Replacements in a nanobody against a Chloroflexota ASCH domain

The surface this nanobody covered consisted mainly of two target loops and the strands beside them, with both side chains and exposed backbone on offer. The target was an ASCH domain-containing protein from a Chloroflexota bacterium. All structures and binding effects here were inferred by computation, not observed.

Target sequence: MTSVTEGSMEKLVLAITAEHADALLDGTRAADHRTSPPAHLPAKAYLAVVGTGTVVGECVLGERSGRTKAGWTLPVTKARRYKRPRPVADFGLQKIPRSFRYV

Starting nanobody: QVQLQESGGGLVQPGGSLRLSCAASGSGSIIFAMGWYRQPPGKQREWVATIFVDGKTMYADSVKGRFAISRDNAKNTVYLQMNDLKPEDTAVYYCNAEQPDRNSWGQGTQVTVSS

Predicted complex (target, then binder):
């Protein structure tokens, strides 16, 4: 695969709860944790809040930083909340994915 | 439920050093990251540093090169070594444990940097 820089980084829509999205965007949680991580990291992640059909912000998901029985740890940097939630359709999807989807 | 107990705060002169400790105890879910946050007077709580289960560390830009987070697994304790302290480092420092479904917080320890 070709090299990835911040400007050419893979992009994905990440399904997330409102509570966890708020914690990442407010800077009170340092990572995303999930059982089946994206294969191509680092990646830009659009934070899609389950049950809302909207994306509330973005961040960078880093390379895996360890594994527990509960899954993989993905460090989060550059979290930024949008002024207004945006419909997931702006990101090329009809609905929020089960976990994540590259776009 | 994980319980977190911070210690090591106090009054120190600019340029000085302190080491904060955070002991984790109690039964609970898996902890995949532990970290330090701080709340300066009249401001929102802000992230300082995190250590992940594989030992990787991350730091806020404002503390890089001055603060070091570390872990002693035998004692279930995370430390924050704070060097070259500045008045703007004055805050209540909170320990945090990230679990899959929740964050756990300590009660906080006051650090005051004043001449």
């Amino acid at each position: 695969m070709t090299s990835v820089t911040e400007g050419s980084m893979e992009k994905l829509v990440l399904a997330i709860t409102a509570e966890h999205a708020d914690a990442l965007l407010d800077g009170t949680r340092a990572a995303d944790h999930r059982t089946s991580p994206p294969a191509h990291l680092p990646a830009k992640a659009y934070l899609a809040v389950v049950g809302t059909g909207t994306v509330v912000g973005e961040c960078v998901l880093g390379e895996r930083s360890g594994r527990t029985k509960a899954g993989w740890t993905l460090p989060v940097t550059k979290a930024r909340r949008y002024k207004r939630p945006r419909p997931v359709a702006d990101f090329g999807l009809q609905k929020i994915p089960r976990s994540f989807r590259y776009v | 439920q994980v319980q977190l107990q911070e210690s090591g705060g106090g009054l120190v002169q600019p340029g000085g050093s302190l080491r904060l400790s955070c002991a984790a105890s109690g039964s609970g879910s898996i902890i995949f990251a532990m970290g330090w946050y701080r709340q300066p007077p009249g401001k929102q709580r802000e992230w300082v540093a995190t250590i992940f289960v594989d030992g990787k560390t991350m730091y806020a830009d404002s503390v890089k090169g001055r603060f070091a987070i570390s872990r002693d697994n035998a004692k279930n304790t995370v430390y924050l070594q704070m060097n070259d302290l500045k008045p703007e480092d004055t805050a209540v420092y909170y320990c945090n444990a990230e679990q899959p479904d929740r964050n756990s917080w300590g009660q906080g320890t006051q650090v005051t940097v004043s001449s």

Numbering is sequential along each chain, not by an antibody scheme. Each trial altered the template, meaning the best design up to then.

Trial 1 made the replacements Phe32Ala and Met58Ile, and its predicted binding was about level with the template's. Alanine in CDR1 traded the ring's contact with target His33 for one with Thr73, while isoleucine in CDR2 left target Pro75. The binder's Glu98 gained a salt bridge to target Arg29, so gains and losses may have cancelled. The template stayed.

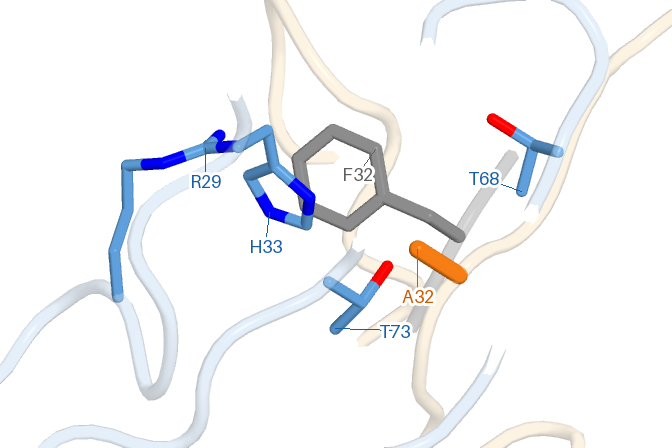
Phe32Ala near target Arg29, His33, Thr68 and Thr73, with the old side chain gray, the new one orange and target residues blue. Throughout, dashed lines are the polar contacts of just the one model drawn; some don't hold up in repeat predictions, and the text doesn't count them.

For Ile30Val and Glu98Asp, in trial 2, the computed verdict was much weaker binding. No reliable pose emerged. Ile30 in CDR1 had lain against target residues 68 to 70, while Glu98 in CDR3 had hydrogen-bonded to target His33 and the backbone of Ala30 and Ala31. Both side chains became shorter, and aspartate may not have reached those partners.

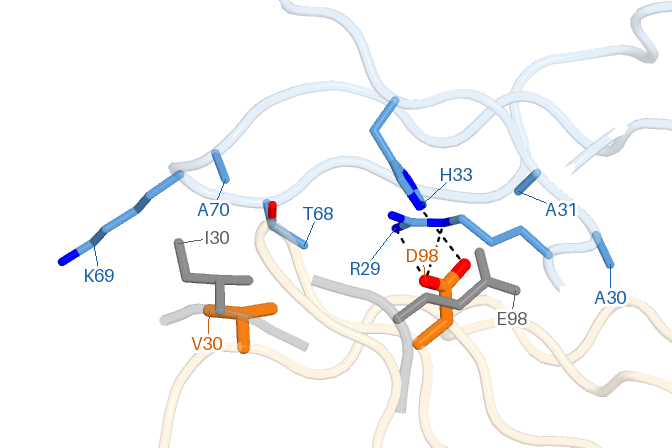
Glu98Asp and Ile30Val with target residues 29 to 31, His33 and residues 68 to 70.

The affinity predicted for Val53Phe and Asp54Gln, in trial 3, trailed the template's by far. The original CDR2 pair had fitted against target Ser65, Gly66 and Thr68, with Asp54 bonding to the Gly66 backbone. Larger side chains may have disturbed that fit, but the model could not place the binder dependably.

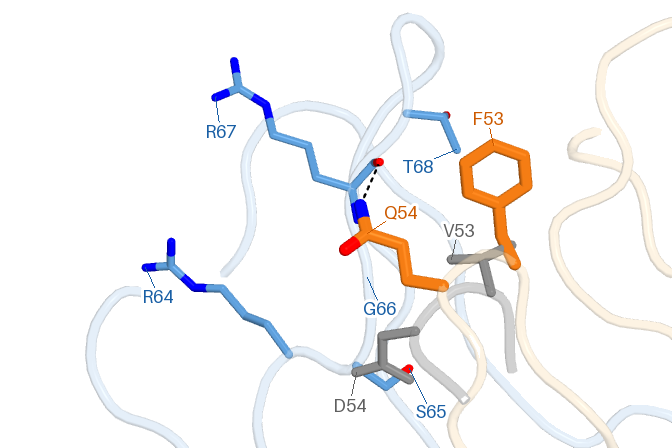
Asp54Gln and Val53Phe beside target residues 64 to 68.

The binder with Gln99Glu and Asp101Val, in trial 4, was predicted to outbind the template, and took its place. In CDR3, residue 99 kept its backbone hydrogen bond to target Arg29, and Val101 formed one to target His20, which aspartate had only grazed. Moving a negative charge towards the arginine might also have helped, although no new salt bridge appeared.

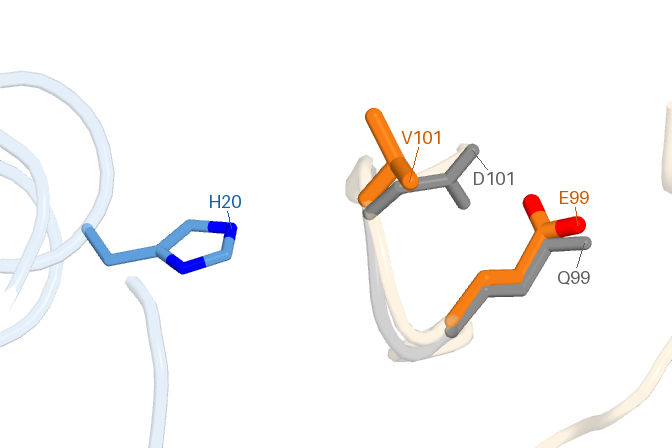
Gln99Glu and Asp101Val with target His20.

Trial 5 combined Val53Glu, Glu99Pro, Pro100Ala and Arg102Lys, which stood far below the template in predicted binding. Its placement was uncertain. It put a charge where valine had met target Gly66 and Thr68, and shifted a proline within the CDR3 stretch facing target Arg29. Either could have spoiled the fit.

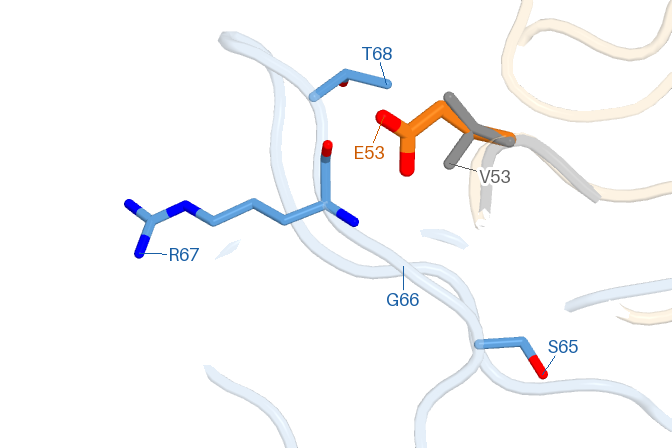
Val53Glu laid onto the earlier pose, beside target residues 65 to 68.

With Gly28Ile, Ser29Asn, Phe32Ala and Val101Asp, in trial 6, computed binding improved, making this the template. Ile28 found no lasting partner, Asn29 brushed target Thr68, and restoring Asp101 gave up the bond to target His20. As in trial 1, Ala32 met target Thr73 and the binder's Glu98 formed a salt bridge with target Arg29. Removing the ring may have let CDR3 settle, though Phe32Ala was never tested alone.

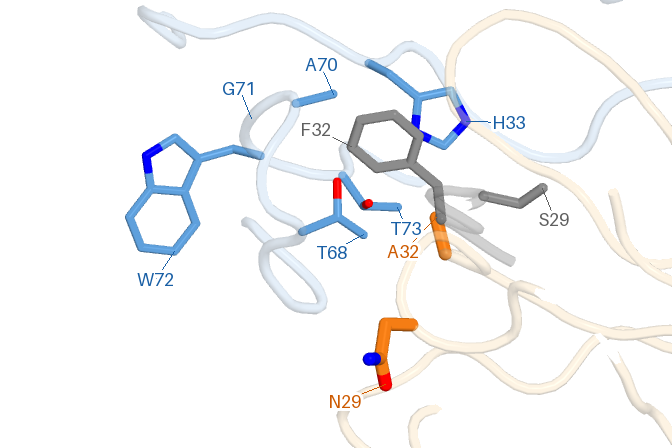
Phe32Ala and Ser29Asn near target His33, Thr68 and residues 70 to 73.

The affinity expected from Glu99Pro and Arg102Leu, in trial 7, fell below the template's. Pro99 retained the backbone bond to target Arg29, but Leu102 lost its own, and the Glu98 salt bridge disappeared. A looser hold on that arginine was a plausible cause.

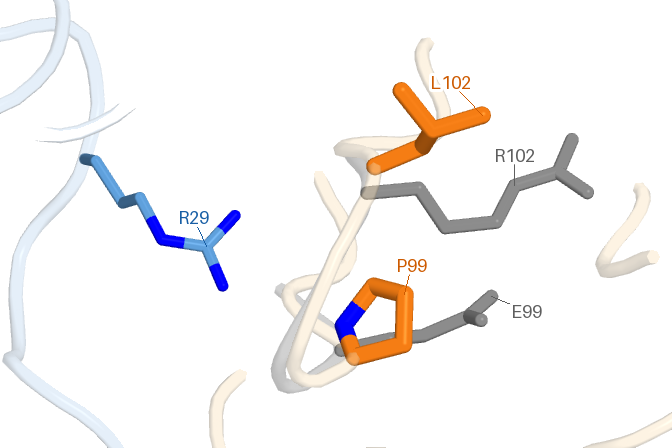
Glu99Pro and Arg102Leu beside target Arg29.

The binder carrying Ala32Leu and Asp54Lys, in trial 8, was predicted to underperform the template badly. No convincing complex was found. Ala32 had touched target Thr73, and Asp54 target Ser65. Lysine may have been unwelcome on a loop bearing target Arg64 and Arg67, while size alone hardly condemned leucine, since phenylalanine had fitted earlier.

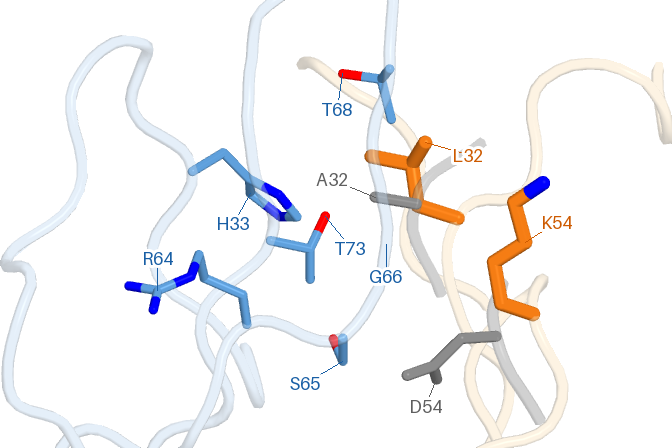
Ala32Leu and Asp54Lys near target His33, residues 64 to 66, Thr68 and Thr73.

Trial 9 introduced Phe52Tyr, Asp54Ser, Pro100Tyr and Asp101Trp, and ranked far behind the template in modelled binding. Phe52 in CDR2 had nestled among target Ala30, Ser65, Thr73 and Pro75, and Pro100 against target His33 and Ala70. An added hydroxyl and two bulky CDR3 rings may have crowded these sites, but there was no trustworthy pose to check.

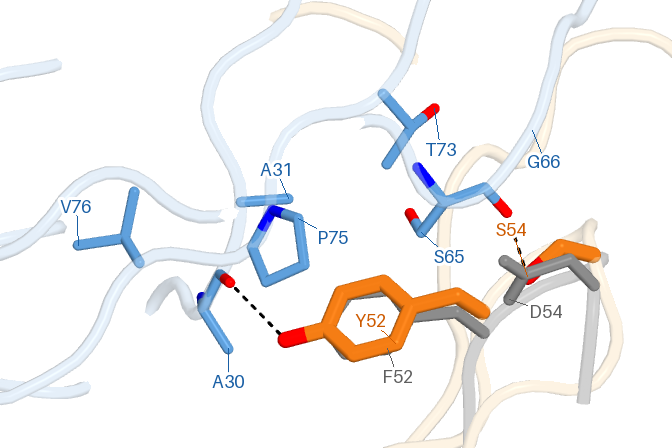
Phe52Tyr and Asp54Ser near target Ala30, Ala31, Ser65, Gly66, Thr73 and Pro75.

For Asn29Tyr and Ile31Asn, in trial 10, the prediction was weaker binding. Both CDR1 positions had only skimmed target Thr68, and Tyr29 no longer did, so direct contacts explained little. The binder's Ala32, Phe52 and Val53 each lost a contact, suggesting an indirect shift of the loops.

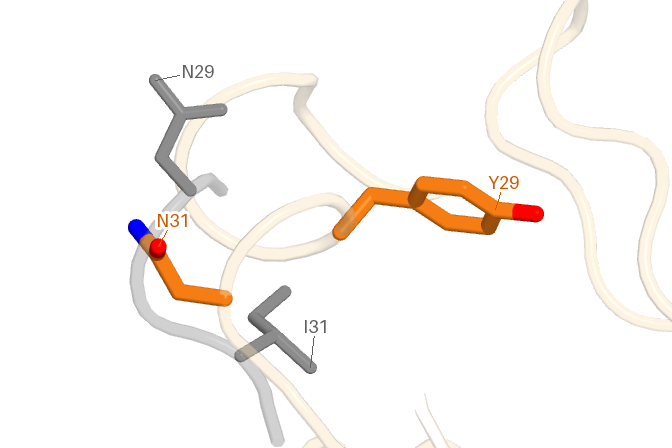
Ile31Asn and Asn29Tyr, with no target residue near enough to draw.

The computed affinity with Met58Phe and Pro100Ile, in trial 11, lagged far behind the template's. Phe58 rested more firmly on target Pro75 and Thr77, and Ile100 kept proline's partners, yet the binder's Ala32, Val53 and Glu98 lost contacts. That hardly accounted for so large a drop; proline's rigidity may have mattered.

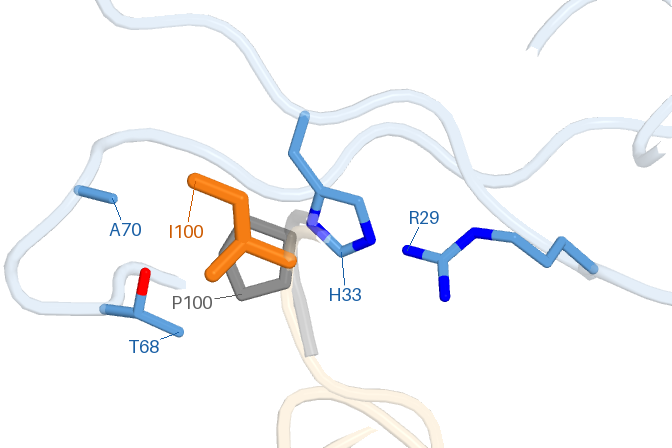
Pro100Ile among target Arg29, His33, Thr68 and Ala70.

The binder with Thr50Ser, Asp54Leu, Glu98Ile and Pro100Val, in trial 12, was expected to bind far less well than the template. It docked differently, with Ser50 leaving target Ala30, Leu54 reaching target Glu63, and Val100 leaving target Arg29. Ile98 lay on target Ala30 and Pro75 but could not supply glutamate's salt bridge or hydrogen bonds, which probably helped fix the earlier orientation.

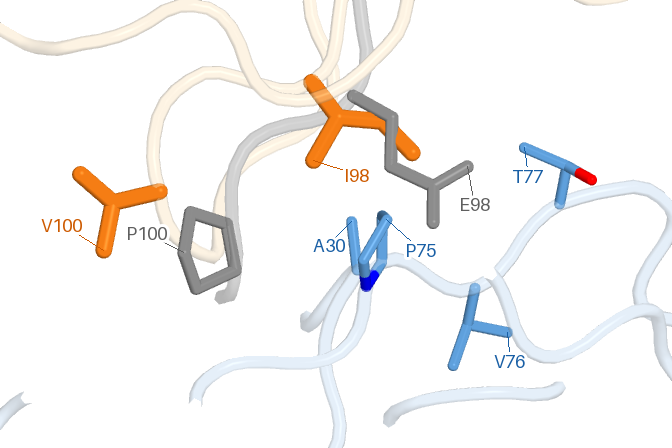
Glu98Ile and Pro100Val near target Ala30, Pro75, Val76 and Thr77, with the old binder laid onto the new pose.

Trial 13 paired Ile30Asp with Asp54Tyr, outperformed the template in predicted binding, and was carried forward. Where isoleucine had only glanced off target Thr68, Asp30 formed a salt bridge with target Lys69. Tyr54 extended its contact from target Ser65 to Gly66 and Trp72, and both it and Val53 made backbone-to-backbone hydrogen bonds with Ser65. A flat ring suits the exposed backbone at a glycine, though either replacement could have driven the gain.

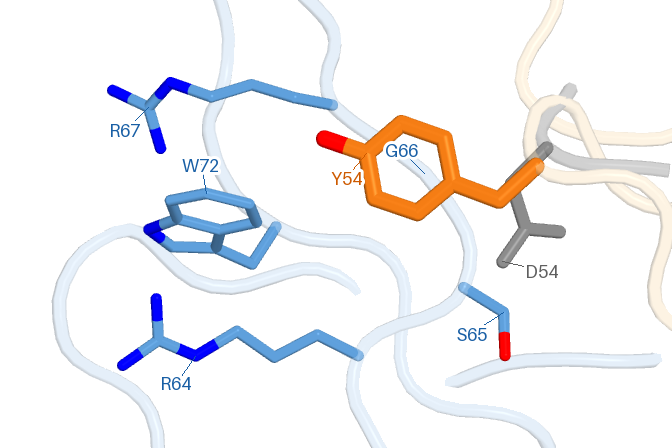
Asp54Tyr against target residues 64 to 67 and Trp72.

With Tyr54Leu and Glu98Arg, in trial 14, computed binding weakened sharply. The pose was unresolved. Leucine removed the ring that had covered target Gly66 and Trp72, and arginine put a positive charge where glutamate had paired with target Arg29, probably causing repulsion.

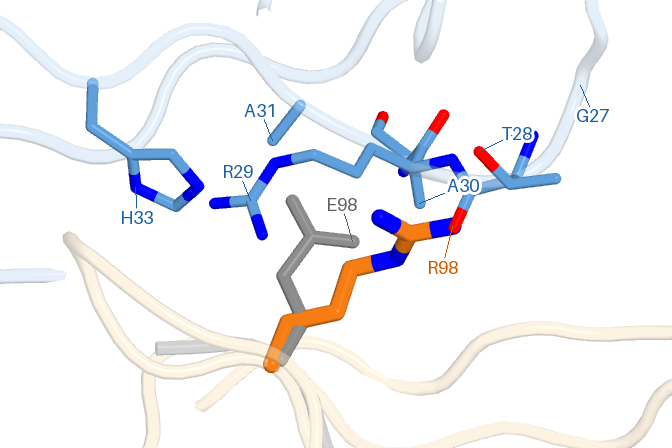
Glu98Arg laid onto the earlier pose, near target residues 27 to 31 and His33.

The affinity predicted for Thr50Ile, Phe52His, Glu99Asp and Asn103Thr, in trial 15, was far short of the template's. No dependable pose remained. Thr50 and Phe52 had shared target Ala30, while Asn103 had hydrogen-bonded to target Arg29 and the Thr28 backbone. A smaller, polar ring at 52 or a shorter reach at 103 could have been costly.

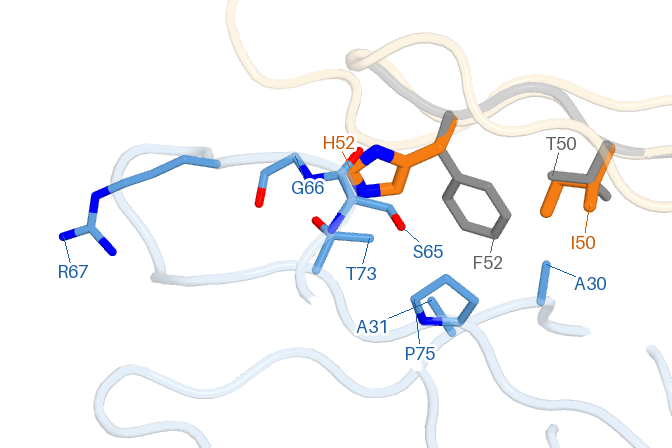
Phe52His and Thr50Ile laid onto the earlier pose, near target Ala30, Ala31, residues 65 to 67, Thr73 and Pro75.

The binder bearing Asp30Gly, Phe52Tyr, Tyr54Arg and Asp101Leu, in trial 16, was predicted to do much worse than the template. It could not be positioned with confidence. It removed the carboxylate paired with target Lys69, the ring on target Trp72 and the aspartate now bonded to target His20, so Phe52Tyr again could not be judged separately.

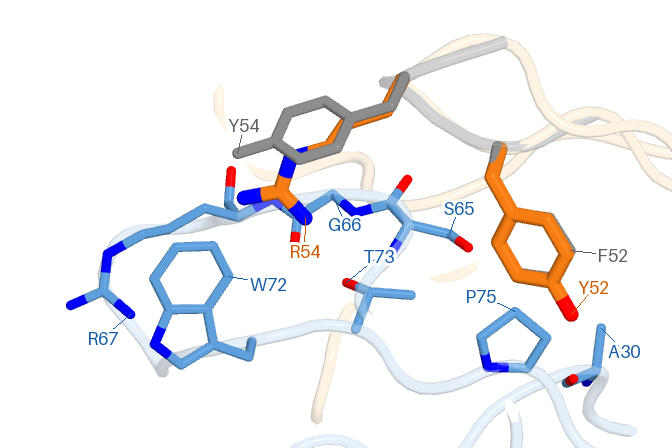
Phe52Tyr and Tyr54Arg laid onto the earlier pose, near target Ala30, residues 65 to 67, Trp72, Thr73 and Pro75.

Trial 17 brought together Ala32Val, Lys56Tyr, Glu98Asp and Asp101Glu, and stood far beneath the template in predicted binding. Val32 still met target Thr73, but Tyr56 lost target Ser65 and Glu101 lost target His20. Asp98 kept the salt bridge to target Arg29 while losing the hydrogen bonds to Ala30, Ala31 and His33, suggesting that charge without glutamate's length was insufficient.

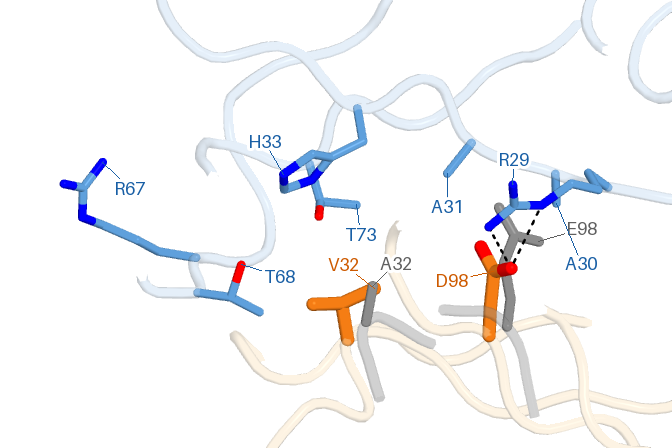
Glu98Asp and Ala32Val near target residues 29 to 31, His33, Arg67, Thr68 and Thr73.

The best design overall came from trial 13 and carried Gly28Ile, Ser29Asn, Ile30Asp, Phe32Ala, Asp54Tyr and Gln99Glu. It had a confidently modelled interface and was predicted to bind far better than the starting nanobody.

Its sequence: QVQLQESGGGLVQPGGSLRLSCAASGSINDIAAMGWYRQPPGKQREWVATIFVYGKTMYADSVKGRFAISRDNAKNTVYLQMNDLKPEDTAVYYCNAEEPDRNSWGQGTQVTVSS

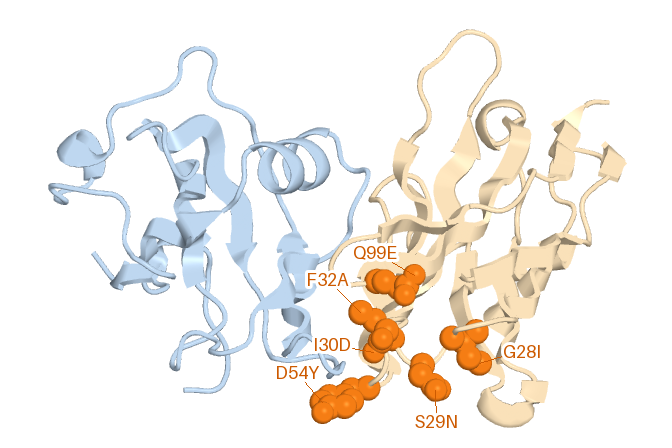
The whole final complex, with the target pale blue, the binder pale orange and side chains differing from the start as orange spheres.

The predictions favored a polar CDR3 grip on target residues 28 to 33. That meant glutamate at binder position 98, backbone bonds from 99, 100 and 102 to target Arg29, and asparagine at 103, with framework Tyr37 on target Thr28. In CDR2 they favored phenylalanine at 52 against target Ala30, Thr73 and Pro75, valine at 53 along the Ser65 loop, and tyrosine at 54 reaching target Trp72. In CDR1 they favored aspartate at 30 facing target Lys69 and a small residue at 32.

Every variant that replaced Glu98, Phe52, Val53 or Pro100, or put a positive charge at 54, was predicted to bind far worse. Those replacements always came with others, so they are changes to avoid on shared evidence rather than individually established causes.